# Minibinder design against an IrrE N-terminal-like domain

The target is an IrrE N-terminal-like domain-containing protein from Bacillales.

Target sequence: MKKESLDLVVRELLERSGSLAKIKLENHFPGNRIAGGKYSMGTHTITLYMEEIMKQCQQLFSSADRFLDYFTVVFAHELGHAEDTELEELANYLDSCITEQERCLTALKIEENAWAFAEKLLPDMDKAFMQKIIYHSLKPYREQLQVEPA

Starting binder: NEEEEKRKRLLAKLKRGNSRNLEYGIGYPEPSPEALSALNKMSVEELEELKKEVEKEYEKDPDADISVEDLYKMYLKRKKKQ

This is the structural model for those sequences.
Amino acid sequence: MKKESLDLVVRELLERSGSLAKIKLENHFPGNRIAGGKYSMGTHTITLYMEEIMKQCQQLFSSADRFLDYFTVVFAHELGHAEDTELEELANYLDSCITEQERCLTALKIEENAWAFAEKLLPDMDKAFMQKIIYHSLKPYREQLQVEPA
Amino acid sequence: NEEEEKRKRLLAKLKRGNSRNLEYGIGYPEPSPEALSALNKMSVEELEELKKEVEKEYEKDPDADISVEDLYKMYLKRKKKQ
Repeated sequence: MKKESLDLVVRELLERSGSLAKIKLENHFPGNRIAGGKYSMGTHTITLYMEEIMKQCQQLFSSADRFLDYFTVVFAHELGHAEDTELEELANYLDSCITEQERCLTALKIEENAWAFAEKLLPDMDKAFMQKIIYHSLKPYREQLQVEPA
Repeated sequence: NEEEEKRKRLLAKLKRGNSRNLEYGIGYPEPSPEALSALNKMSVEELEELKKEVEKEYEKDPDADISVEDLYKMYLKRKKKQ
């Protein structure tokens, strides 16, 4: 993928969102999981992992043809975390001694907030493409809460 | 059984990792059976000691990513000192 295209998306979405988050583009997530992006509250930093984003794009769409669009969606989601004014309170609640159901509801709220922001940030994104990503992102939480799949 | 509820909640909290890191991803590897078994058998006292070590790591780096495997390594290191 062309680095110039990635840099343009980063610049445009930072400007559009008004975010002051630090942005890191890395090739590979250092852990054993397929994390395409990470928002770190302590440093106000978004890190995007190109190999993992490519793998996820291939898993969801059976192709890497939409890689730049998928990167854009993942980045918009992380910007949603970075700009979520409820996030500090919700994260603190997760740190308390709560039940697994309360944890799952709270985690779902955090992700729904981020996706709501991402959808507003990307009004011209292919809606079917966007909704498929959101569906798969939220599915583990909704299944655990016994919500029927959409 | 108030003490067992406290133990379960503390264990669940430690297993969740750093709530200040919000990751986006699909599919996560399972922790090793050895790490899970050890953590599930820990007493409230052992979990409290592990929590203190985790908090020290967060003081050094608020964005530290402390996995179940890392918790297990911390536990093993502590056992060797005793």

All structures and binding outcomes here are computed predictions, untested by experiment.

## The binder's central loop

With R20M, E23N and D63W in place, the binder is predicted to underperform the starting design, which remains the current lead. Originally, R20 forms a salt bridge with target E88, E23 forms one with target R33, and D63 hydrogen bonds to target T43. Removing these charges may cost useful pairings, but the mutant cannot be placed reliably on the target, so its contacts are unknown.

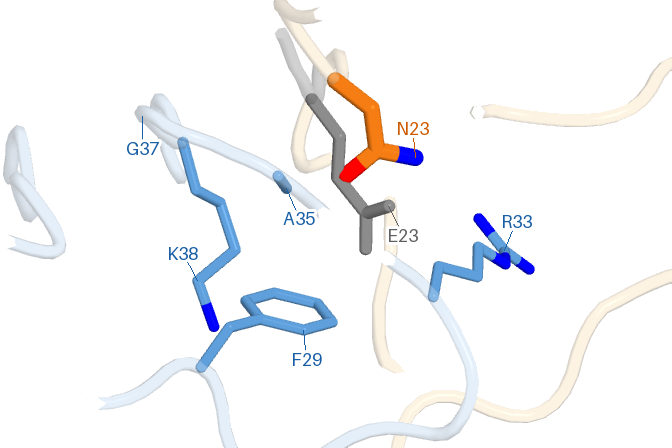
Binder change E23N near target F29, R33 and K38, with the old side chain gray, the new one orange and target residues blue. Dashes in these pictures mark polar contacts in a single prediction; the text goes by what most predictions agree on, which may be fewer bonds.

With L22R and Y24H, the modelled binder grips the target worse, and both changes are dropped. L22 lies against target Y39, M41, H81, L87 and I110, and Y24 against target Y70, V74, H77 and W115. The mutant's position is uncertain, but a charged arginine and a smaller, polar histidine plausibly suit these largely hydrophobic sites poorly.

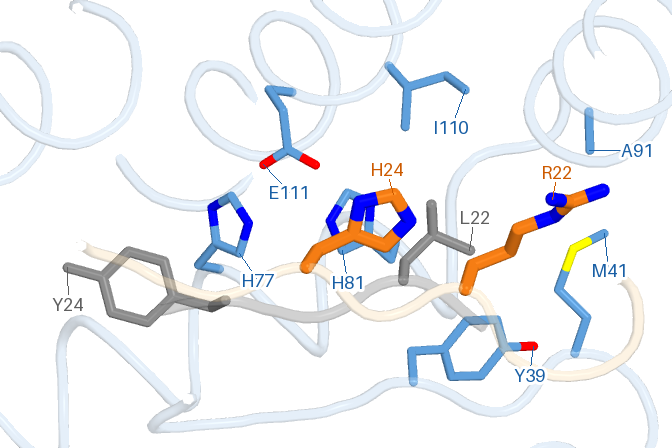
Binder changes L22R and Y24H near target Y39, M41, H77 and H81.

If L22F and Y28F are made, binding is predicted to be better, and this mutant becomes the current lead. F22 keeps the backbone hydrogen bond to target Y39 and sits among target M41, H81, L87 and I110, which its larger ring may fill more fully. F28 still rests on target R33 and adds target A35. Either change could account for the gain.

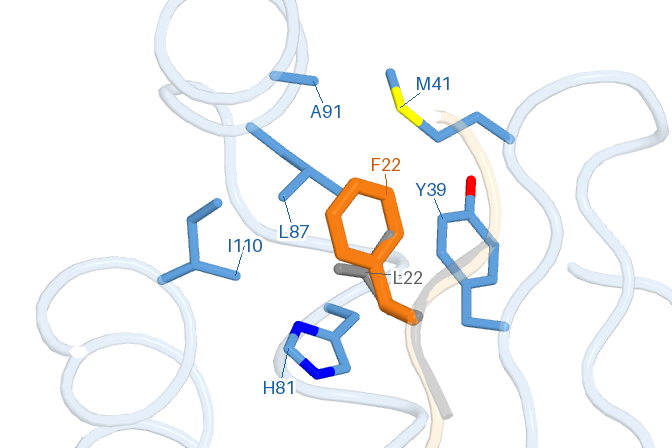
Binder change L22F among target Y39, M41, H81, L87 and I110.

All told, the R20Q and I26K mutant is predicted to bind far more weakly than the current lead and is discarded. No trustworthy arrangement of the complex emerges. Glutamine cannot reproduce R20's salt bridge to target E88, and lysine brings charge to where I26 touched target Q56 and L60; either could be costly.

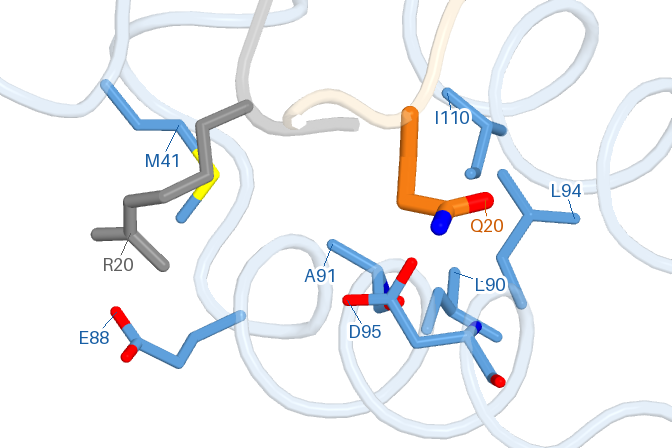
Binder change R20Q near target M41, E88 and D95, with the mutant laid onto the earlier design's pose.

## Around target R33, K38 and W115

Following E23D and E69L, the modelled complex shows essentially unchanged binding, so the current lead stays. The shorter D23 keeps the salt bridge to target R33 but no longer reaches target K38. In the binder's fourth helix, L69 touches target N32, where E69 had no consistent partner. These differences may be minor or may cancel.

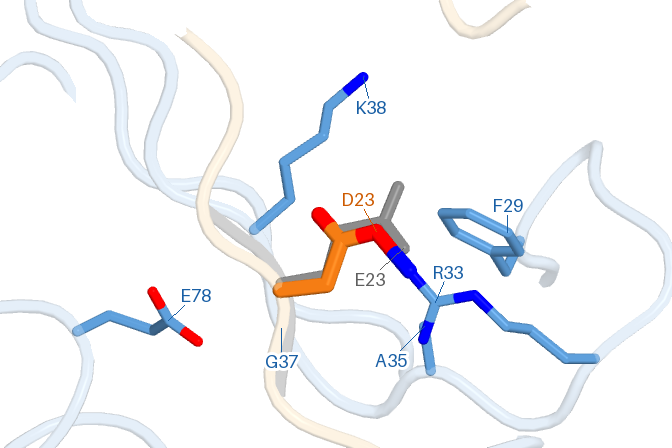
Binder change E23D near target R33, A35 and K38.

The mutant carrying Y24F and D63E is expected to bind more tightly and becomes the current lead. F24 gives up the hydrogen bond to target Y70 but keeps its hydrophobic neighbours, including target V74, W115 and I133, so the hydroxyl appears dispensable. In another binder loop, E63 retains D63's contacts with target K38, S40 and T43 and adds a salt bridge to target K24, probably through its longer reach.

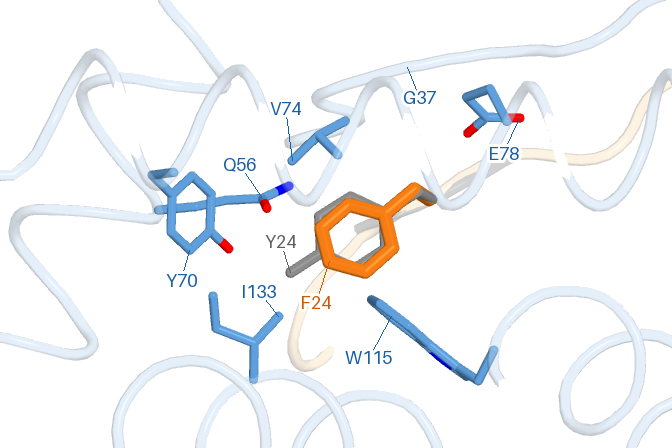
Binder change Y24F among target Y70, V74, W115 and I133.

With E23M and S67D in place, the binder is predicted to outperform the current lead and replaces it. M23 exchanges the salt bridge to target R33 for packing against that residue, while still touching target F29, A35 and K38. Methionine may suit the long hydrocarbon stems of arginine and lysine. D67, like S67, only grazes target R33, though its charge could still contribute.

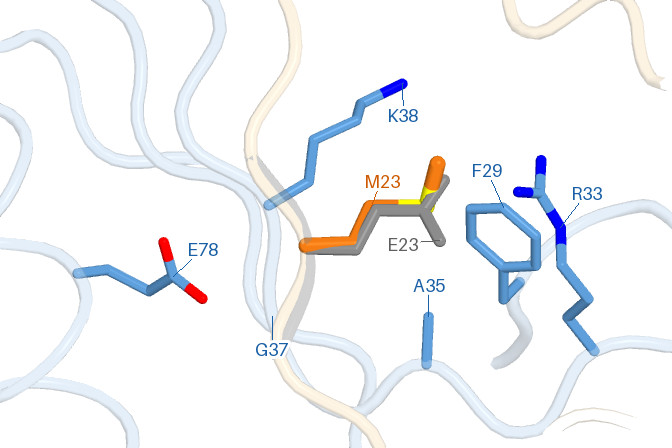
Binder change E23M near target F29, R33, A35 and K38.

With F24G and I26L, the modelled binder grips the target far worse, and the mutant is set aside. Glycine keeps some backbone hydrogen bonds but loses all the ring's packing, including that on target Y70, V74, H77, W115 and I133. L26 retains I26's contacts with target L60 and H136 and adds target Q56 and S137, leaving the vacated ring site as the likelier cause.

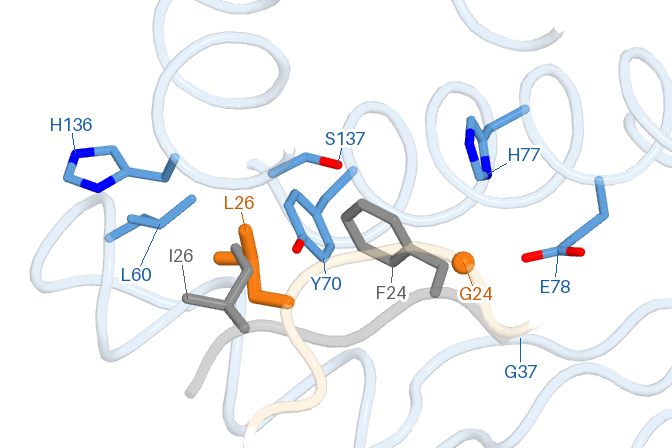
Binder changes F24G and I26L near target L60, Y70, H77 and H136.

## The first helix and the loop beyond it

If R16D, I26V and F28D are made, binding is predicted to be far better, and all three carry forward in the current lead. In the binder's first helix, R16 paired with target D95 but sat near the like charge of target R103; D16 forms a salt bridge with R103 instead. V26 leaves target H136, packs against target Q56 and L60, and makes a backbone hydrogen bond with target I34. D28 trades some of the ring's packing for a salt bridge to target R33 and a hydrogen bond to the I34 backbone.

Better charge matching is a plausible explanation, though no change is tested alone. The gain comes even though binder F24 loses its backbone bonds to target G36 and G37.

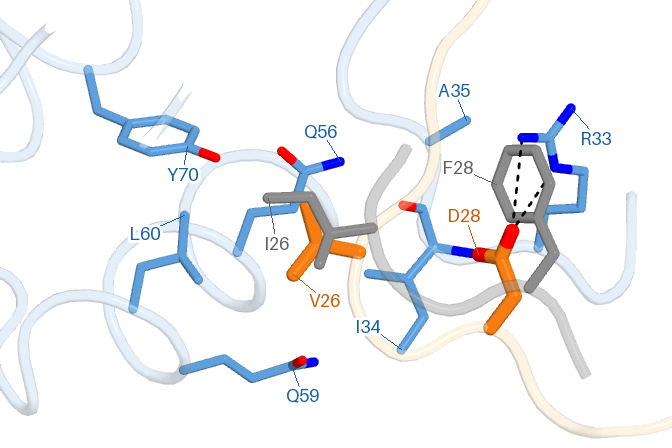
Binder changes I26V and F28D near target R33, I34, Q56 and L60.

All told, the R20I and G25W mutant is predicted to bind far more weakly and is not kept. I20 preserves only the backbone bond to target M41, losing R20's packing there, its salt bridges to target E88 and D95, and its hydrogen bond to target N92. W25 lies against target R33 and A35, which glycine hardly touched, but its bulk may strain the loop.

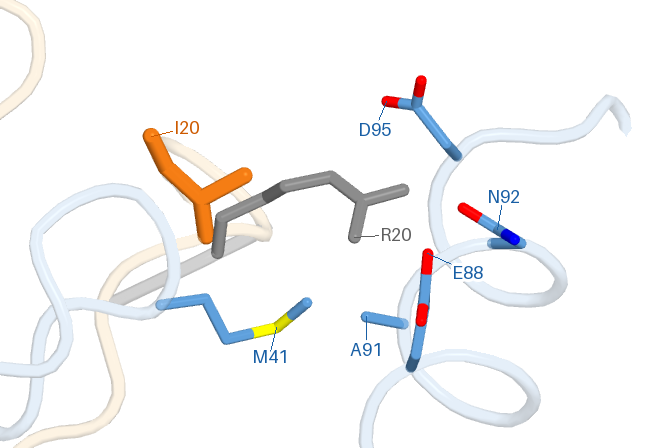
Binder change R20I near target M41, E88, N92 and D95.

Following S19K and P29Q, the modelled complex shows greatly impaired binding, and the current lead stands. K19 swaps serine's contact with target L94 for a salt bridge to target D95, while Q29 keeps proline's contact with target N32 and adds target R33. These local contacts do not explain the drop. However, binder R9 and A12 lose contacts with target C97, T99 and E100, and removing proline may loosen the loop.

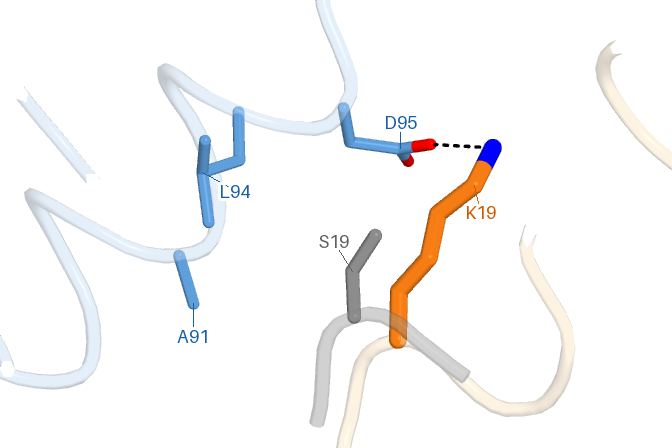
Binder change S19K near target A91, L94 and D95.

## The flanks of the interface

The mutant carrying P29K and E63R is expected to bind far less tightly than the current lead and is dropped. K29 scarcely reaches target N32, on which proline rested. R63 gains a hydrogen bond to target T47, but loses the salt bridge to target K24 and puts positive charge beside both K24 and target K38. Repulsion probably contributes, as may the missing proline.

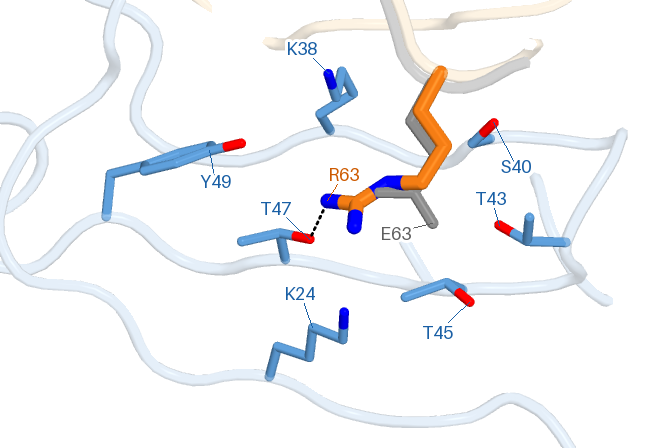
Binder change E63R near target K24, K38, T43 and T47.

With R9I and K13Y in place, the binder is predicted to match the current lead, which is retained. I9 keeps R9's contacts with target C97 and I98 but loses target T99. Y13 touches target R103, as K13 did, but not target D95. This stretch of helix seems not to depend on its positive charges.

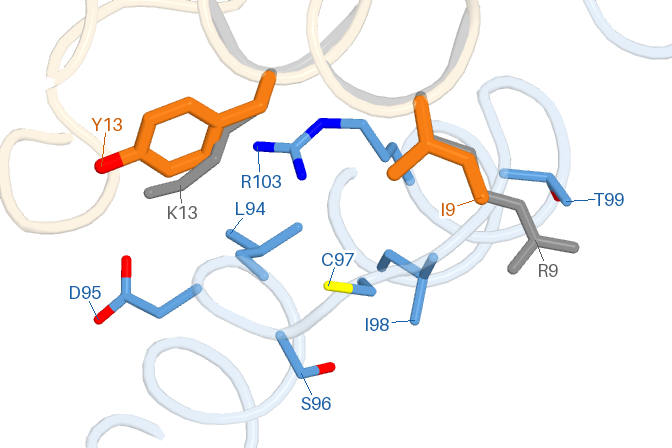
Binder changes R9I and K13Y near target D95, C97, I98 and R103.

## The central loop and its neighbours

With R20K, F24S and V26L, the modelled binder grips the target worse, so none is adopted. K20 still contacts target M41 and N92 but misses arginine's salt bridges to target E88 and D95. S24 hydrogen bonds to target E78 but loses the ring's packing on target H77, W115, I133 and S137. L26 reproduces valine's contacts, which points to the other two changes.

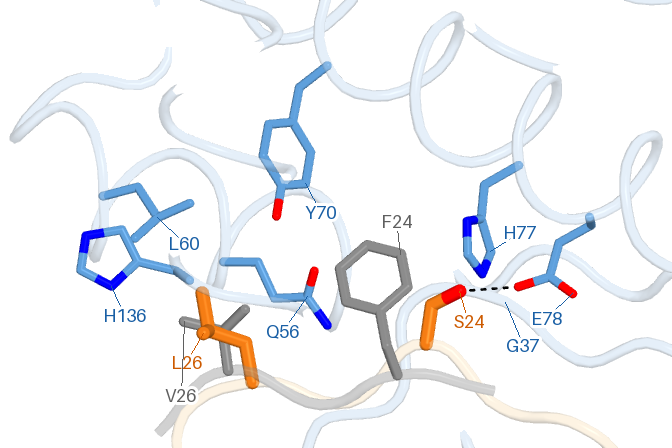
Binder changes F24S and V26L near target Q56, L60, H77 and E78.

If M23E and V26T are made, binding is predicted to be poorer, and the current lead holds. E23 restores a salt bridge to target R33, which binder D28 already engages. T26 is shaped like valine, yet loses both the packing on target Q56 and L60 and the backbone bond to target I34. Its hydroxyl may fit poorly there, and the result also agrees with a preference for methionine at binder position 23.

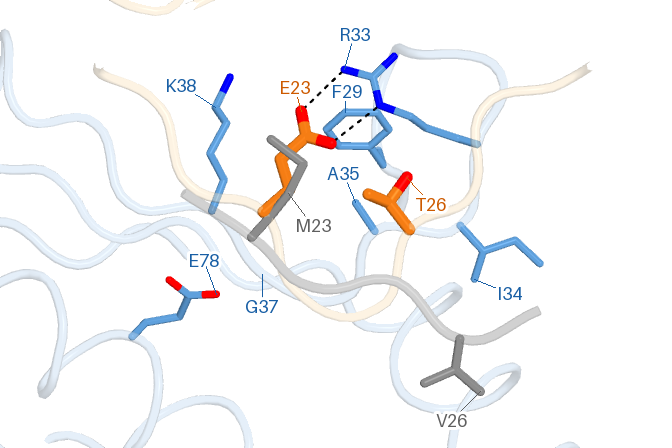
Binder changes M23E and V26T near target F29, R33, I34 and K38.

All told, the D16S and F22Y mutant is predicted to bind about as strongly as the current lead and does not replace it. S16 loses the salt bridge to target R103, while Y22 makes the same contacts as F22 with target Y39, M41, H81, L87 and I110. Unless the effects offset each other, the hydroxyl is tolerated and that salt bridge is not essential.

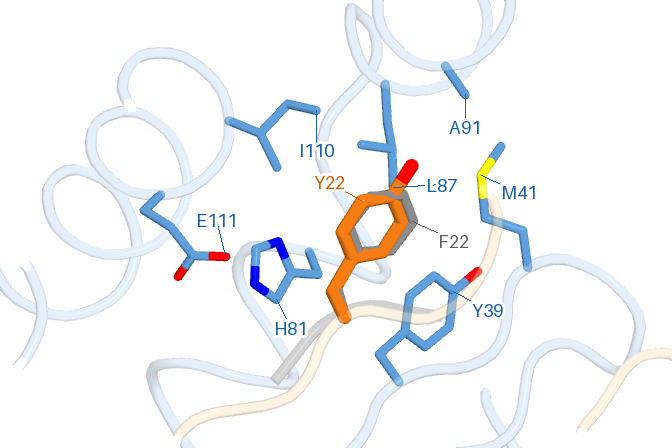
Binder change F22Y among target Y39, M41, H81, L87 and I110.

## What this target wants

The best design carries R16D, L22F, E23M, Y24F, I26V, Y28D, D63E and S67D. Its interface is modelled with confidence, and it is predicted to bind far better than the starting binder.

Final binder: NEEEEKRKRLLAKLKDGNSRNFMFGVGDPEPSPEALSALNKMSVEELEELKKEVEKEYEKDPEADIDVEDLYKMYLKRKKKQ

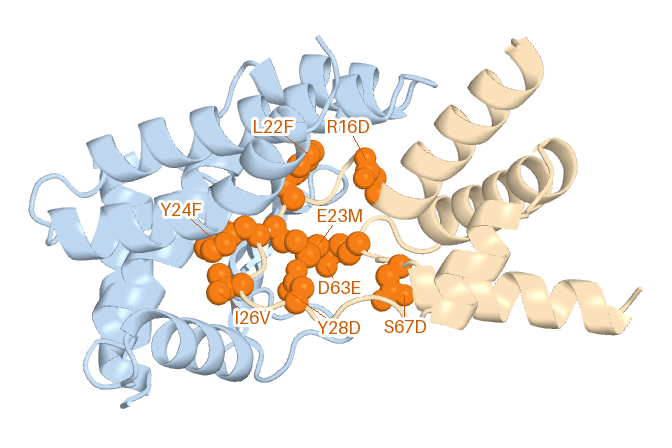
The final complex, with the target pale blue, the binder pale orange and side chains that differ from the start as orange spheres.

Because changes were made in groups, the preferences at single positions are inferences. The predictions favor a loop with a hydrophobic middle: an aromatic ring at binder position 22 against target M41, H81, L87 and I110; methionine at 23 beside target F29; phenylalanine at 24 against target H77, W115 and I133; and an aliphatic residue such as valine at 26 against target L60.

Around it, they favor complementary charges: binder R20 facing target E88 and D95, binder D28 facing target R33, and binder E63 facing target K24. Binder position 16 accepts aspartate or serine near target R103, and positions 9 and 13 appear tolerant.

The predictions argue against replacing binder R20 or P29, against small or polar substitutes for the ring at 24, against polar residues at 26, and against positive charge at 22 or 63.